Nanobody design against Streptomyces PqqD

The starting design is a 122-residue nanobody that sits against coenzyme PQQ synthesis protein D (PqqD) from Streptomyces, mainly through its CDR2 and CDR3 loops.

Target sequence: MNLELPGHVSVTHTDDGGVLLDESTGEYWEINQSGAAVLRMLLEGASEQEAAQALIADLRPGEISPEGAVADIRELLAQLRAAELVVTS

Starting design: DVQLVESGGGLVQPGGSLRLSCAASGFTFSISLMGWFRQAPGKEREFIGAIPYSEIFAFYAVSEKGRFTISRDNSKNTLYLQMNSLRPEDTAVYYCAAQRNMRPEDVRYDYWGQGTLVTVSS

Predicted complex (target, then binder):
């Protein structure tokens, strides 16, 4: 998947997860630690399935099925797209 | 049939805190995206934040900048909104909302509670 941040959006890692800044509006969005890790993986070129495997094995072990992990990643992406914080190609 | 019932609203002084609850029934809680919205008198409904059924992600509109926190307890089918450092501008009806069977490109909420009023006043 080709996920990118628009030029006016930046992401910063924090102790609690991540912050997306829309530099054109000055508004911030906070995302938890698991979401920030997934977003980083996708921005680095990982597939949704690879990010789901990390959630299952490393970030939320024993808490989610493979199908649930993929669904949650797609929901995160849908919300970020609706807020114009990411684009896909 | 999905039902959402908010509670915990009321009158609070500036600087105070409230925790709102949203009891959900009539669906598989673990497969829904749930979120909080608010609507002040004469204003459009404002998105606060959302958390998916697995709790892997929590997403916020950060206009309230660290004062509001969303969480959920799947064992109780309940969504929470913790509000701290309340200001008169936070006076609004607060709504719980949910989606059933999310599609990746669809962010619309299908189910809404009746709302709970939060009034922040001296």
């Amino acid at each position: 998947m080709n996920l990118e941040l628009p030029g006016h959006v930046s992401v910063t890692h924090t102790d609690d997860g991540g912050v997306l800044l829309d530099e054109s509006t000055g508004e911030y969005w906070e995302i938890n630690q698991s979401g920030a890790a997934v977003l980083r993986m996708l921005l680095e070129g990982a597939s949704e399935q690879e990010a789901a495997q990390a959630l299952i094995a490393d970030l939320r072990p024993g808490e989610i099925s493979p199908e649930g992990a993929v669904a949650d990643i797609r929901e995160l992406l849908a919300q970020l797209r609706a807020a114009e914080l990411v684009v896909t190609s | 049939d999905v039902q959402l019932v908010e509670s915990g609203g009321g009158l609070v002084q500036p600087g105070g805190s409230l925790r709102l609850s949203c009891a959900a029934s009539g669906f598989t809680f673990s497969i829904s995206l749930m979120g909080w919205f608010r609507q002040a008198p004469g204003k459009e409904r404002e998105f606060i934040g959302a958390i998916p059924y697995s709790e892997i992600f929590a997403f916020y509109a950060v206009s309230e900048k660290g004062r509001f926190t969303i969480s959920r307890d799947n064992s109780k089918n309940t969504l929470y909104l913790q509000m701290n450092s309340l200001r008169p501008e936070d006076t609004a009806v607060y709504y719980c909302a949910a989606q059933r069977n999310m599609r990746p490109e669809d962010v619309r909420y299908d189910y809404w509670g009746q709302g709970t009023l939060v009034t922040v006043s001296s």

Numbering is sequential along each chain and follows no antibody scheme. CDR2 lies across the target's Asn32, Asp72 and Leu76, CDR3 meets the target helix between Arg74 and Ala82, and the framework touches the target's Tyr28 and Trp29. All structures and binding outcomes here are predictions, untested by experiment. Each variant mutates the incumbent, meaning the best nanobody so far, and its mutations carry forward only where stated.

Variant 1. P52T+Y53R changes two CDR2 residues that only graze the target's Asp72. Computed binding goes up, and this becomes the incumbent. Thr52 hydrogen-bonds to Asp72, the Arg53 backbone bonds to the target's Asp72 and Glu75, and binder Ala58 pairs backbones with target Asn32, although binder Ser54 and Glu55 lose hydrogen bonds. The loop probably seats better, but neither mutation can be credited alone.

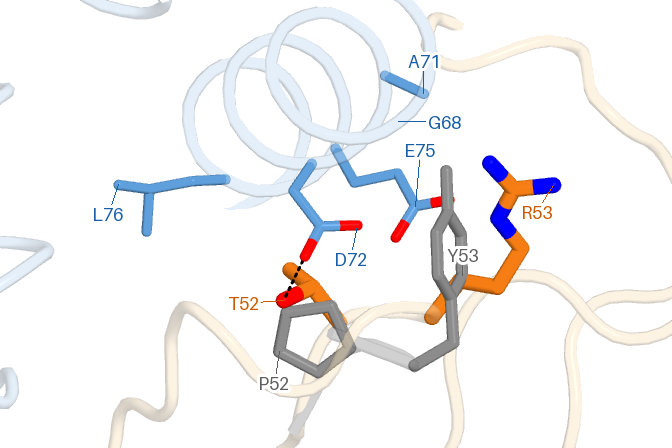
P52T+Y53R, with old side chains in gray, new ones in orange and target residues, including Asp72 and Glu75, in blue. Throughout, dashed lines are the polar contacts of just the one model drawn; a bond that most other predictions lack is treated as absent in the text.

Variant 2. S54D+F57L alters Ser54, which touches the target's Ile64 and Asp72, and Phe57, which fills a target pocket lined by Ser34, Gly35, Val38, Leu55, Asp72, Ile73 and Leu76. The pair underperforms in silico. Asp54 puts a negative charge beside Asp72, Leu57 falls short of Gly35 and Val38, and binder Thr52 loses its hydrogen bond. Repulsion and looser packing may both contribute.

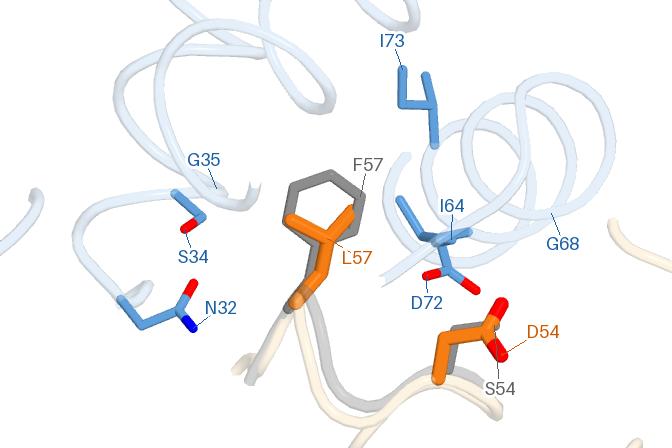
S54D+F57L with the target's Ser34, Gly35, Ile64 and Asp72.

Variant 3. P104R replaces a CDR3 proline that rests on the target's Arg74. The result is a poorer predicted binder. Arg104 finds no lasting partner, and the loop may miss the rigidity of proline.

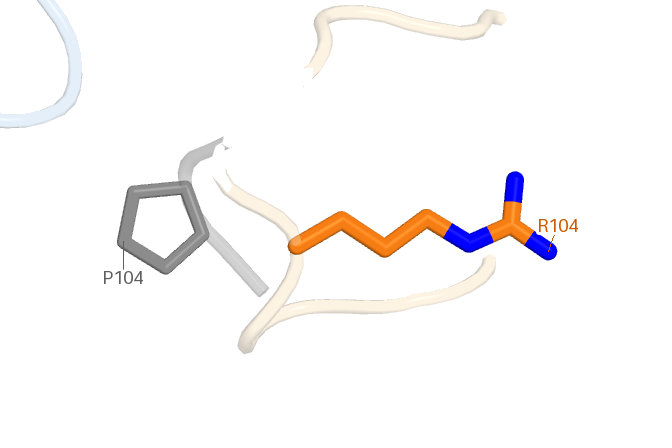
P104R, with the old binder laid onto the new pose and no target residue near enough to draw.

Variant 4. F57L+P104G changes both the pocket phenylalanine and the proline against the target's Arg74. Computed binding goes down. Leu57 again misses the target's Gly35 and Val38, and Gly104 holds no contact, though binder Ser54 gains a hydrogen bond to target Asp72. An underfilled pocket, a floppier CDR3 or both could be responsible.

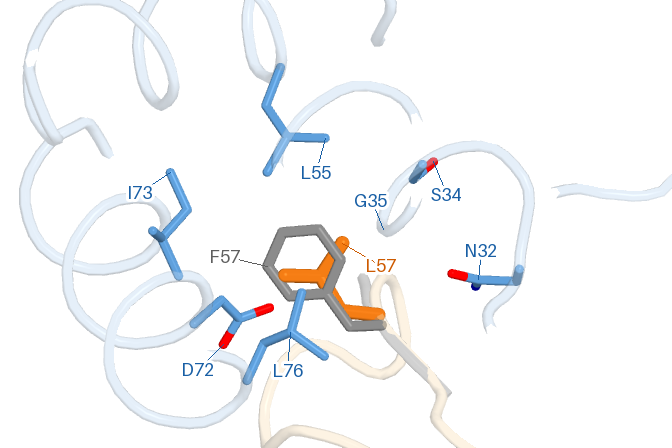
F57L among the target's Ser34, Gly35, Leu55, Ile73 and Leu76.

Variant 5. L33V shortens a CDR1 leucine lying against the target's Glu75 and Gln79. Predicted binding is about unchanged. Val33 keeps only the Glu75 contact, which suggests that reaching Gln79 from here matters little.

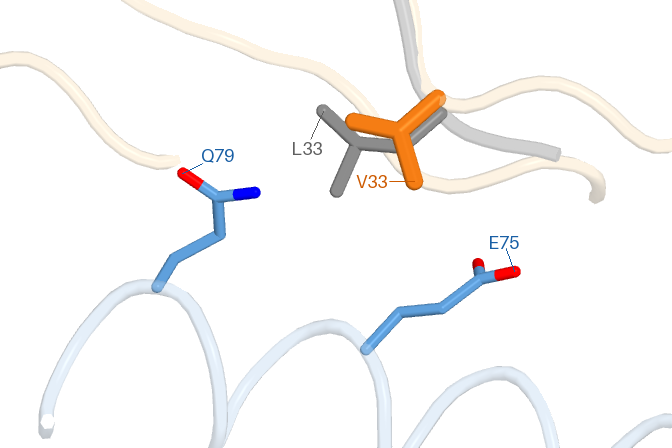
L33V beside the target's Glu75 and Gln79.

Variant 6. V107I enlarges a CDR3 valine that meets the target's Ala78, Gln79 and Ala82. In silico, it roughly ties with the incumbent. Ile107 touches only Ala82, so the exact packing here seems negotiable.

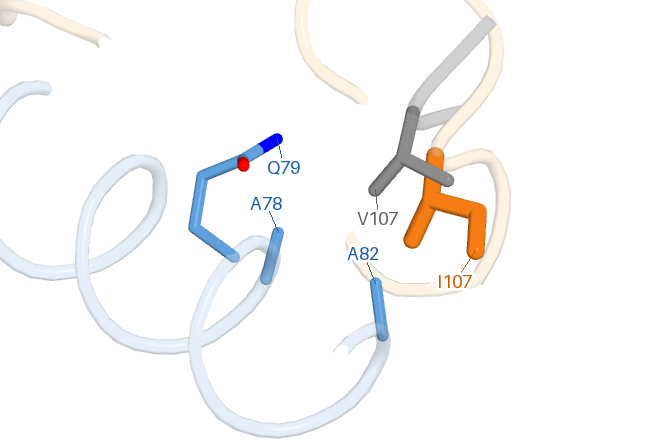
V107I against the target's Ala78, Gln79 and Ala82.

Variant 7. F57N puts a small amide in place of the ring that reaches the target's Val38, Leu55 and Ile73. By the model, this variant is far less likely to bind. No reliable pose emerges, probably because asparagine neither fills the largely hydrophobic pocket nor suits its chemistry.

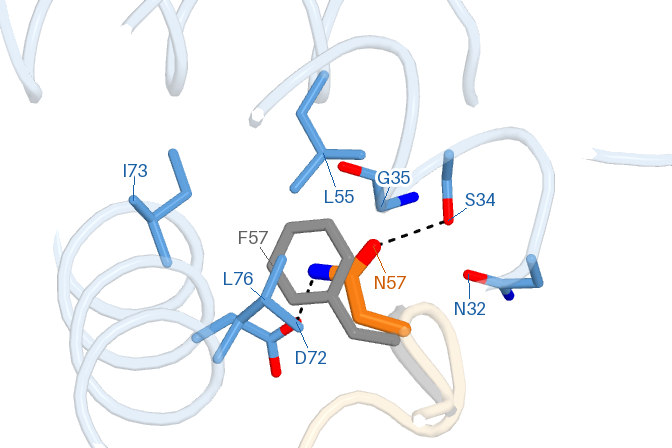
F57N with the target's Ser34, Leu55, Ile73 and Leu76.

Variant 8. S54N changes the serine that touches the target's Ile64 and bonds through its backbone to the target's Asp72. It outperforms the incumbent by a wide margin in silico and replaces it. Asn54 keeps those contacts and adds hydrogen bonds to Asp72 and the backbone of target Gly68, while binder Pro104 leaves target Arg74. A neutral amide can donate hydrogen bonds where the similarly shaped aspartate brings a like charge, which likely explains the gain.

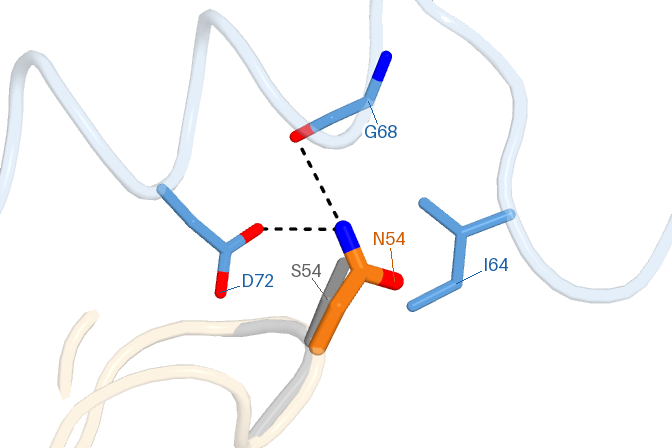
S54N next to the target's Ile64, Gly68 and Asp72.

Variant 9. S32R lengthens a CDR1 residue that just brushes the target's Glu75. This is a better predicted binder and the new incumbent. Arg32 lies against Glu75. Its positive charge plausibly suits this acidic surface, although no salt bridge is seen.

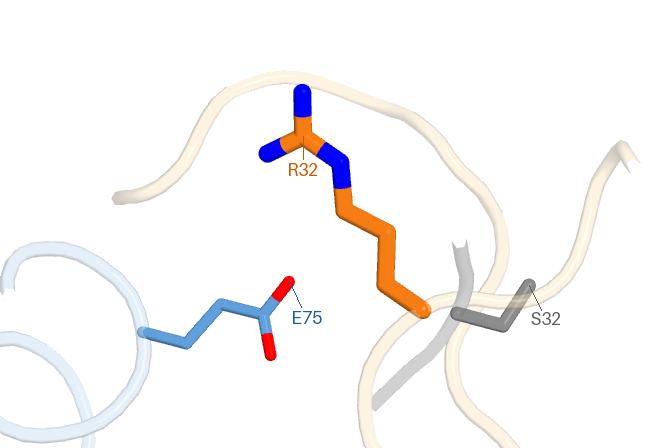
S32R beside the target's Glu75.

Variant 10. F57K substitutes lysine for the ring held among the target's Val38, Leu55, Ile73 and Leu76. Computed binding drops sharply. The nanobody cannot be placed with confidence, consistent with the cost of burying a charge among nonpolar side chains.

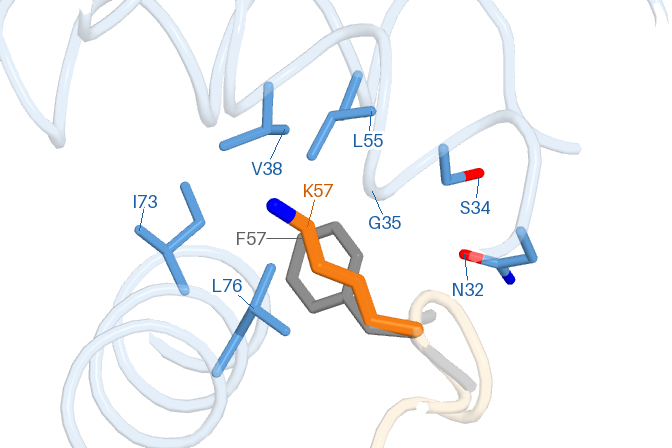
F57K laid onto the earlier design's pose, with the target's Val38, Leu55, Ile73 and Leu76.

Variant 11. N54Q+F57Q lengthens the amide bonded to the target's Gly68 and Asp72 and puts another amide at the pocket position. The variant underperforms badly in silico, and its pose is uncertain. The other polar replacements of Phe57 suggest that F57Q could suffice for this, so the effect of N54Q is unknown.

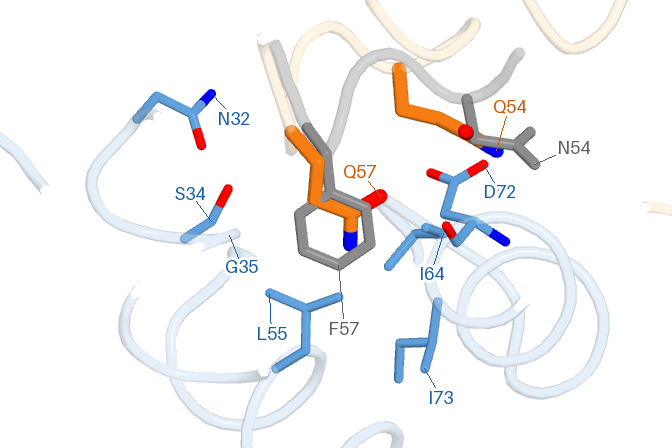
N54Q+F57Q with the target's Leu55, Ile64, Asp72 and Ile73.

Variant 12. Y109K replaces a CDR3 tyrosine in glancing contact with the target's Gln79. The model makes this variant less likely to bind. Lys109 has no stable contact, but so small a change at the interface hardly explains the result.

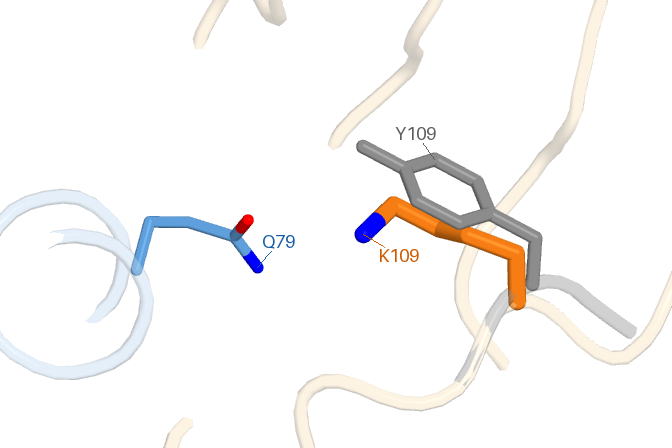
Y109K near the target's Gln79.

Variant 13. T52E changes the threonine that hydrogen-bonds to the target's Asp72 and leans on its Glu75. A much poorer predicted binder results, with no dependable pose. A longer, negative side chain between two target acids probably brings both crowding and repulsion.

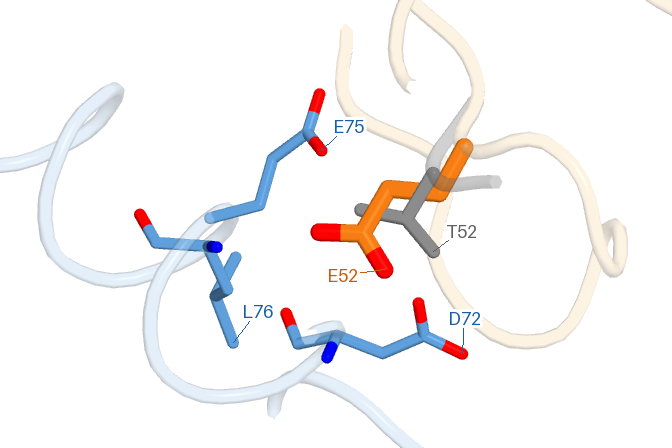
T52E with the target's Asp72, Glu75 and Leu76.

Variant 14. E105D shortens a CDR3 glutamate that skims the target's Arg81. Computed binding falls. Asp105 skims the target's Ala78 instead, and binder Pro104 returns to target Arg74. These marginal contacts offer no clear explanation.

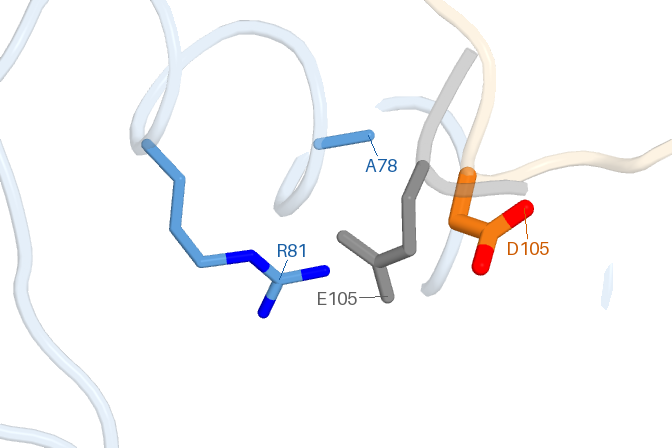
E105D near the target's Ala78 and Arg81.

Variant 15. L33S+E55H alters the leucine on the target's Glu75 and Gln79, and a glutamate whose backbone bonds to the target's Asp72. Computed binding holds about level. Both new residues make only faint contact. Binder Phe59 shifts from the target's Leu76 to its Leu80 and Leu85, and binder Tyr109 bonds to Gln79, so gains may offset losses.

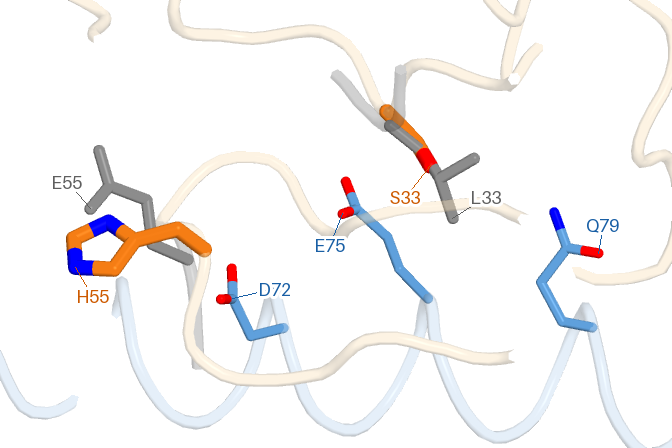
L33S+E55H with the target's Asp72, Glu75 and Gln79.

Variant 16. F59E puts an acid in place of the CDR2 ring covering the target's Trp29, Ile31, Leu76 and Gln79. By the model, binding becomes far less likely. No convincing pose is found, presumably because a carboxylate is ill suited to this mostly nonpolar patch.

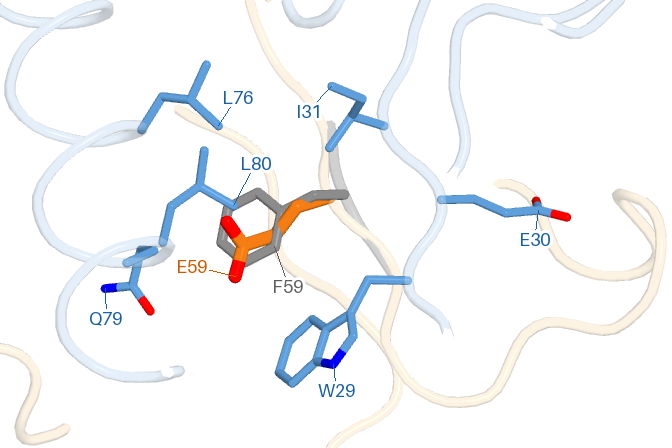
F59E with the target's Trp29, Ile31, Leu76 and Gln79.

Variant 17. Y109T puts a small side chain where tyrosine lightly touches the target's Gln79. It underperforms heavily in silico. Thr109 makes no lasting contact, binder Val107 loses the target's Ala78 and Ala82, and binder Arg53 loses its bond to target Glu75. Taken with Y109K, this suggests that the tyrosine supports the shape of CDR3.

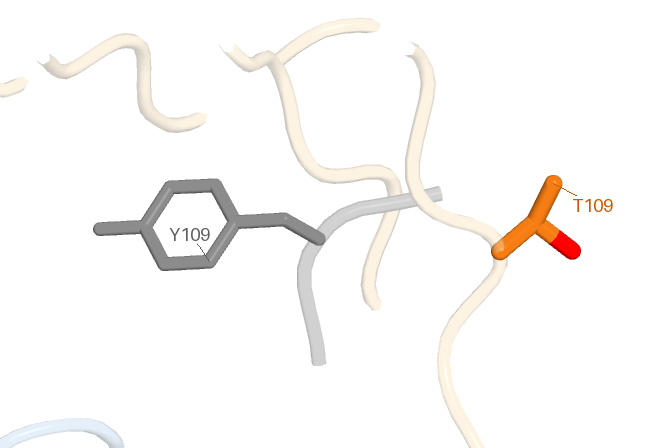
Y109T, with the old binder laid onto the new pose and no target residue within drawing range.

Variant 18. T52N swaps in an amide for the threonine set against the target's Asp72 and Glu75. Computed binding goes down steeply. Asn52 scarcely reaches either acid, and binder Arg53 and Asn54 lose hydrogen bonds to the target helix, despite new contacts at binder Ile56 and Phe59. Threonine's compact shape and hydroxyl appear to position its neighbours.

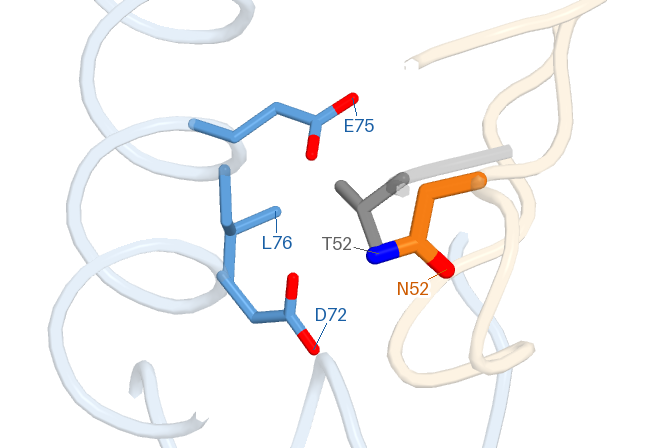
T52N with the target's Asp72, Glu75 and Leu76.

The best design overall is variant 9, carrying S32R+P52T+Y53R+S54N. It is a far better predicted binder than the start, and its interface is modelled with confidence.

Final design: DVQLVESGGGLVQPGGSLRLSCAASGFTFSIRLMGWFRQAPGKEREFIGAITRNEIFAFYAVSEKGRFTISRDNSKNTLYLQMNSLRPEDTAVYYCAAQRNMRPEDVRYDYWGQGTLVTVSS

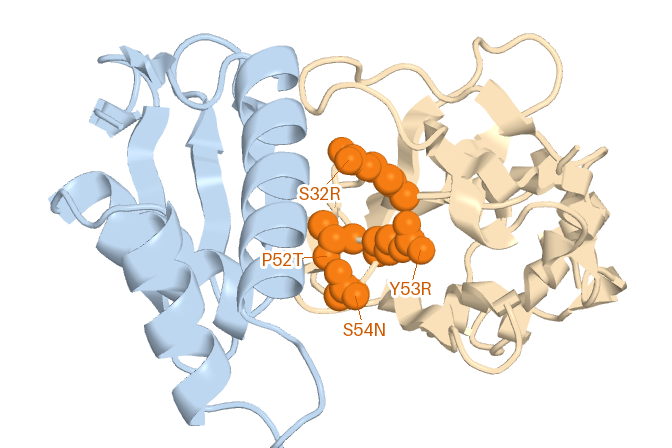
The final complex, with the target in pale blue, the binder in pale orange and side chains that differ from the start as orange spheres.

The predictions favor an interface carried by CDR2. Binder Phe57 fills the pocket around the target's Val38, Leu55 and Ile73, and binder Phe59 covers the patch at the target's Trp29 and Ile31, so both positions call for large hydrophobic rings. The acidic face at the target's Asp72 and Glu75 favors well-fitted neutral hydrogen-bond donors, specifically threonine at binder position 52 and asparagine at 54, with arginine nearby at 32. Binder Arg53 bonds through its backbone, and the value of its side chain is not isolated.

The predictions disfavor polar or charged residues at binder position 57, acids at 52, 59 and probably 54, and even asparagine at 52. In CDR3, Pro104, Glu105 and especially Tyr109 are best kept despite their scant contact, whereas binder positions 33 and 107 tolerate the changes tried without a predicted gain.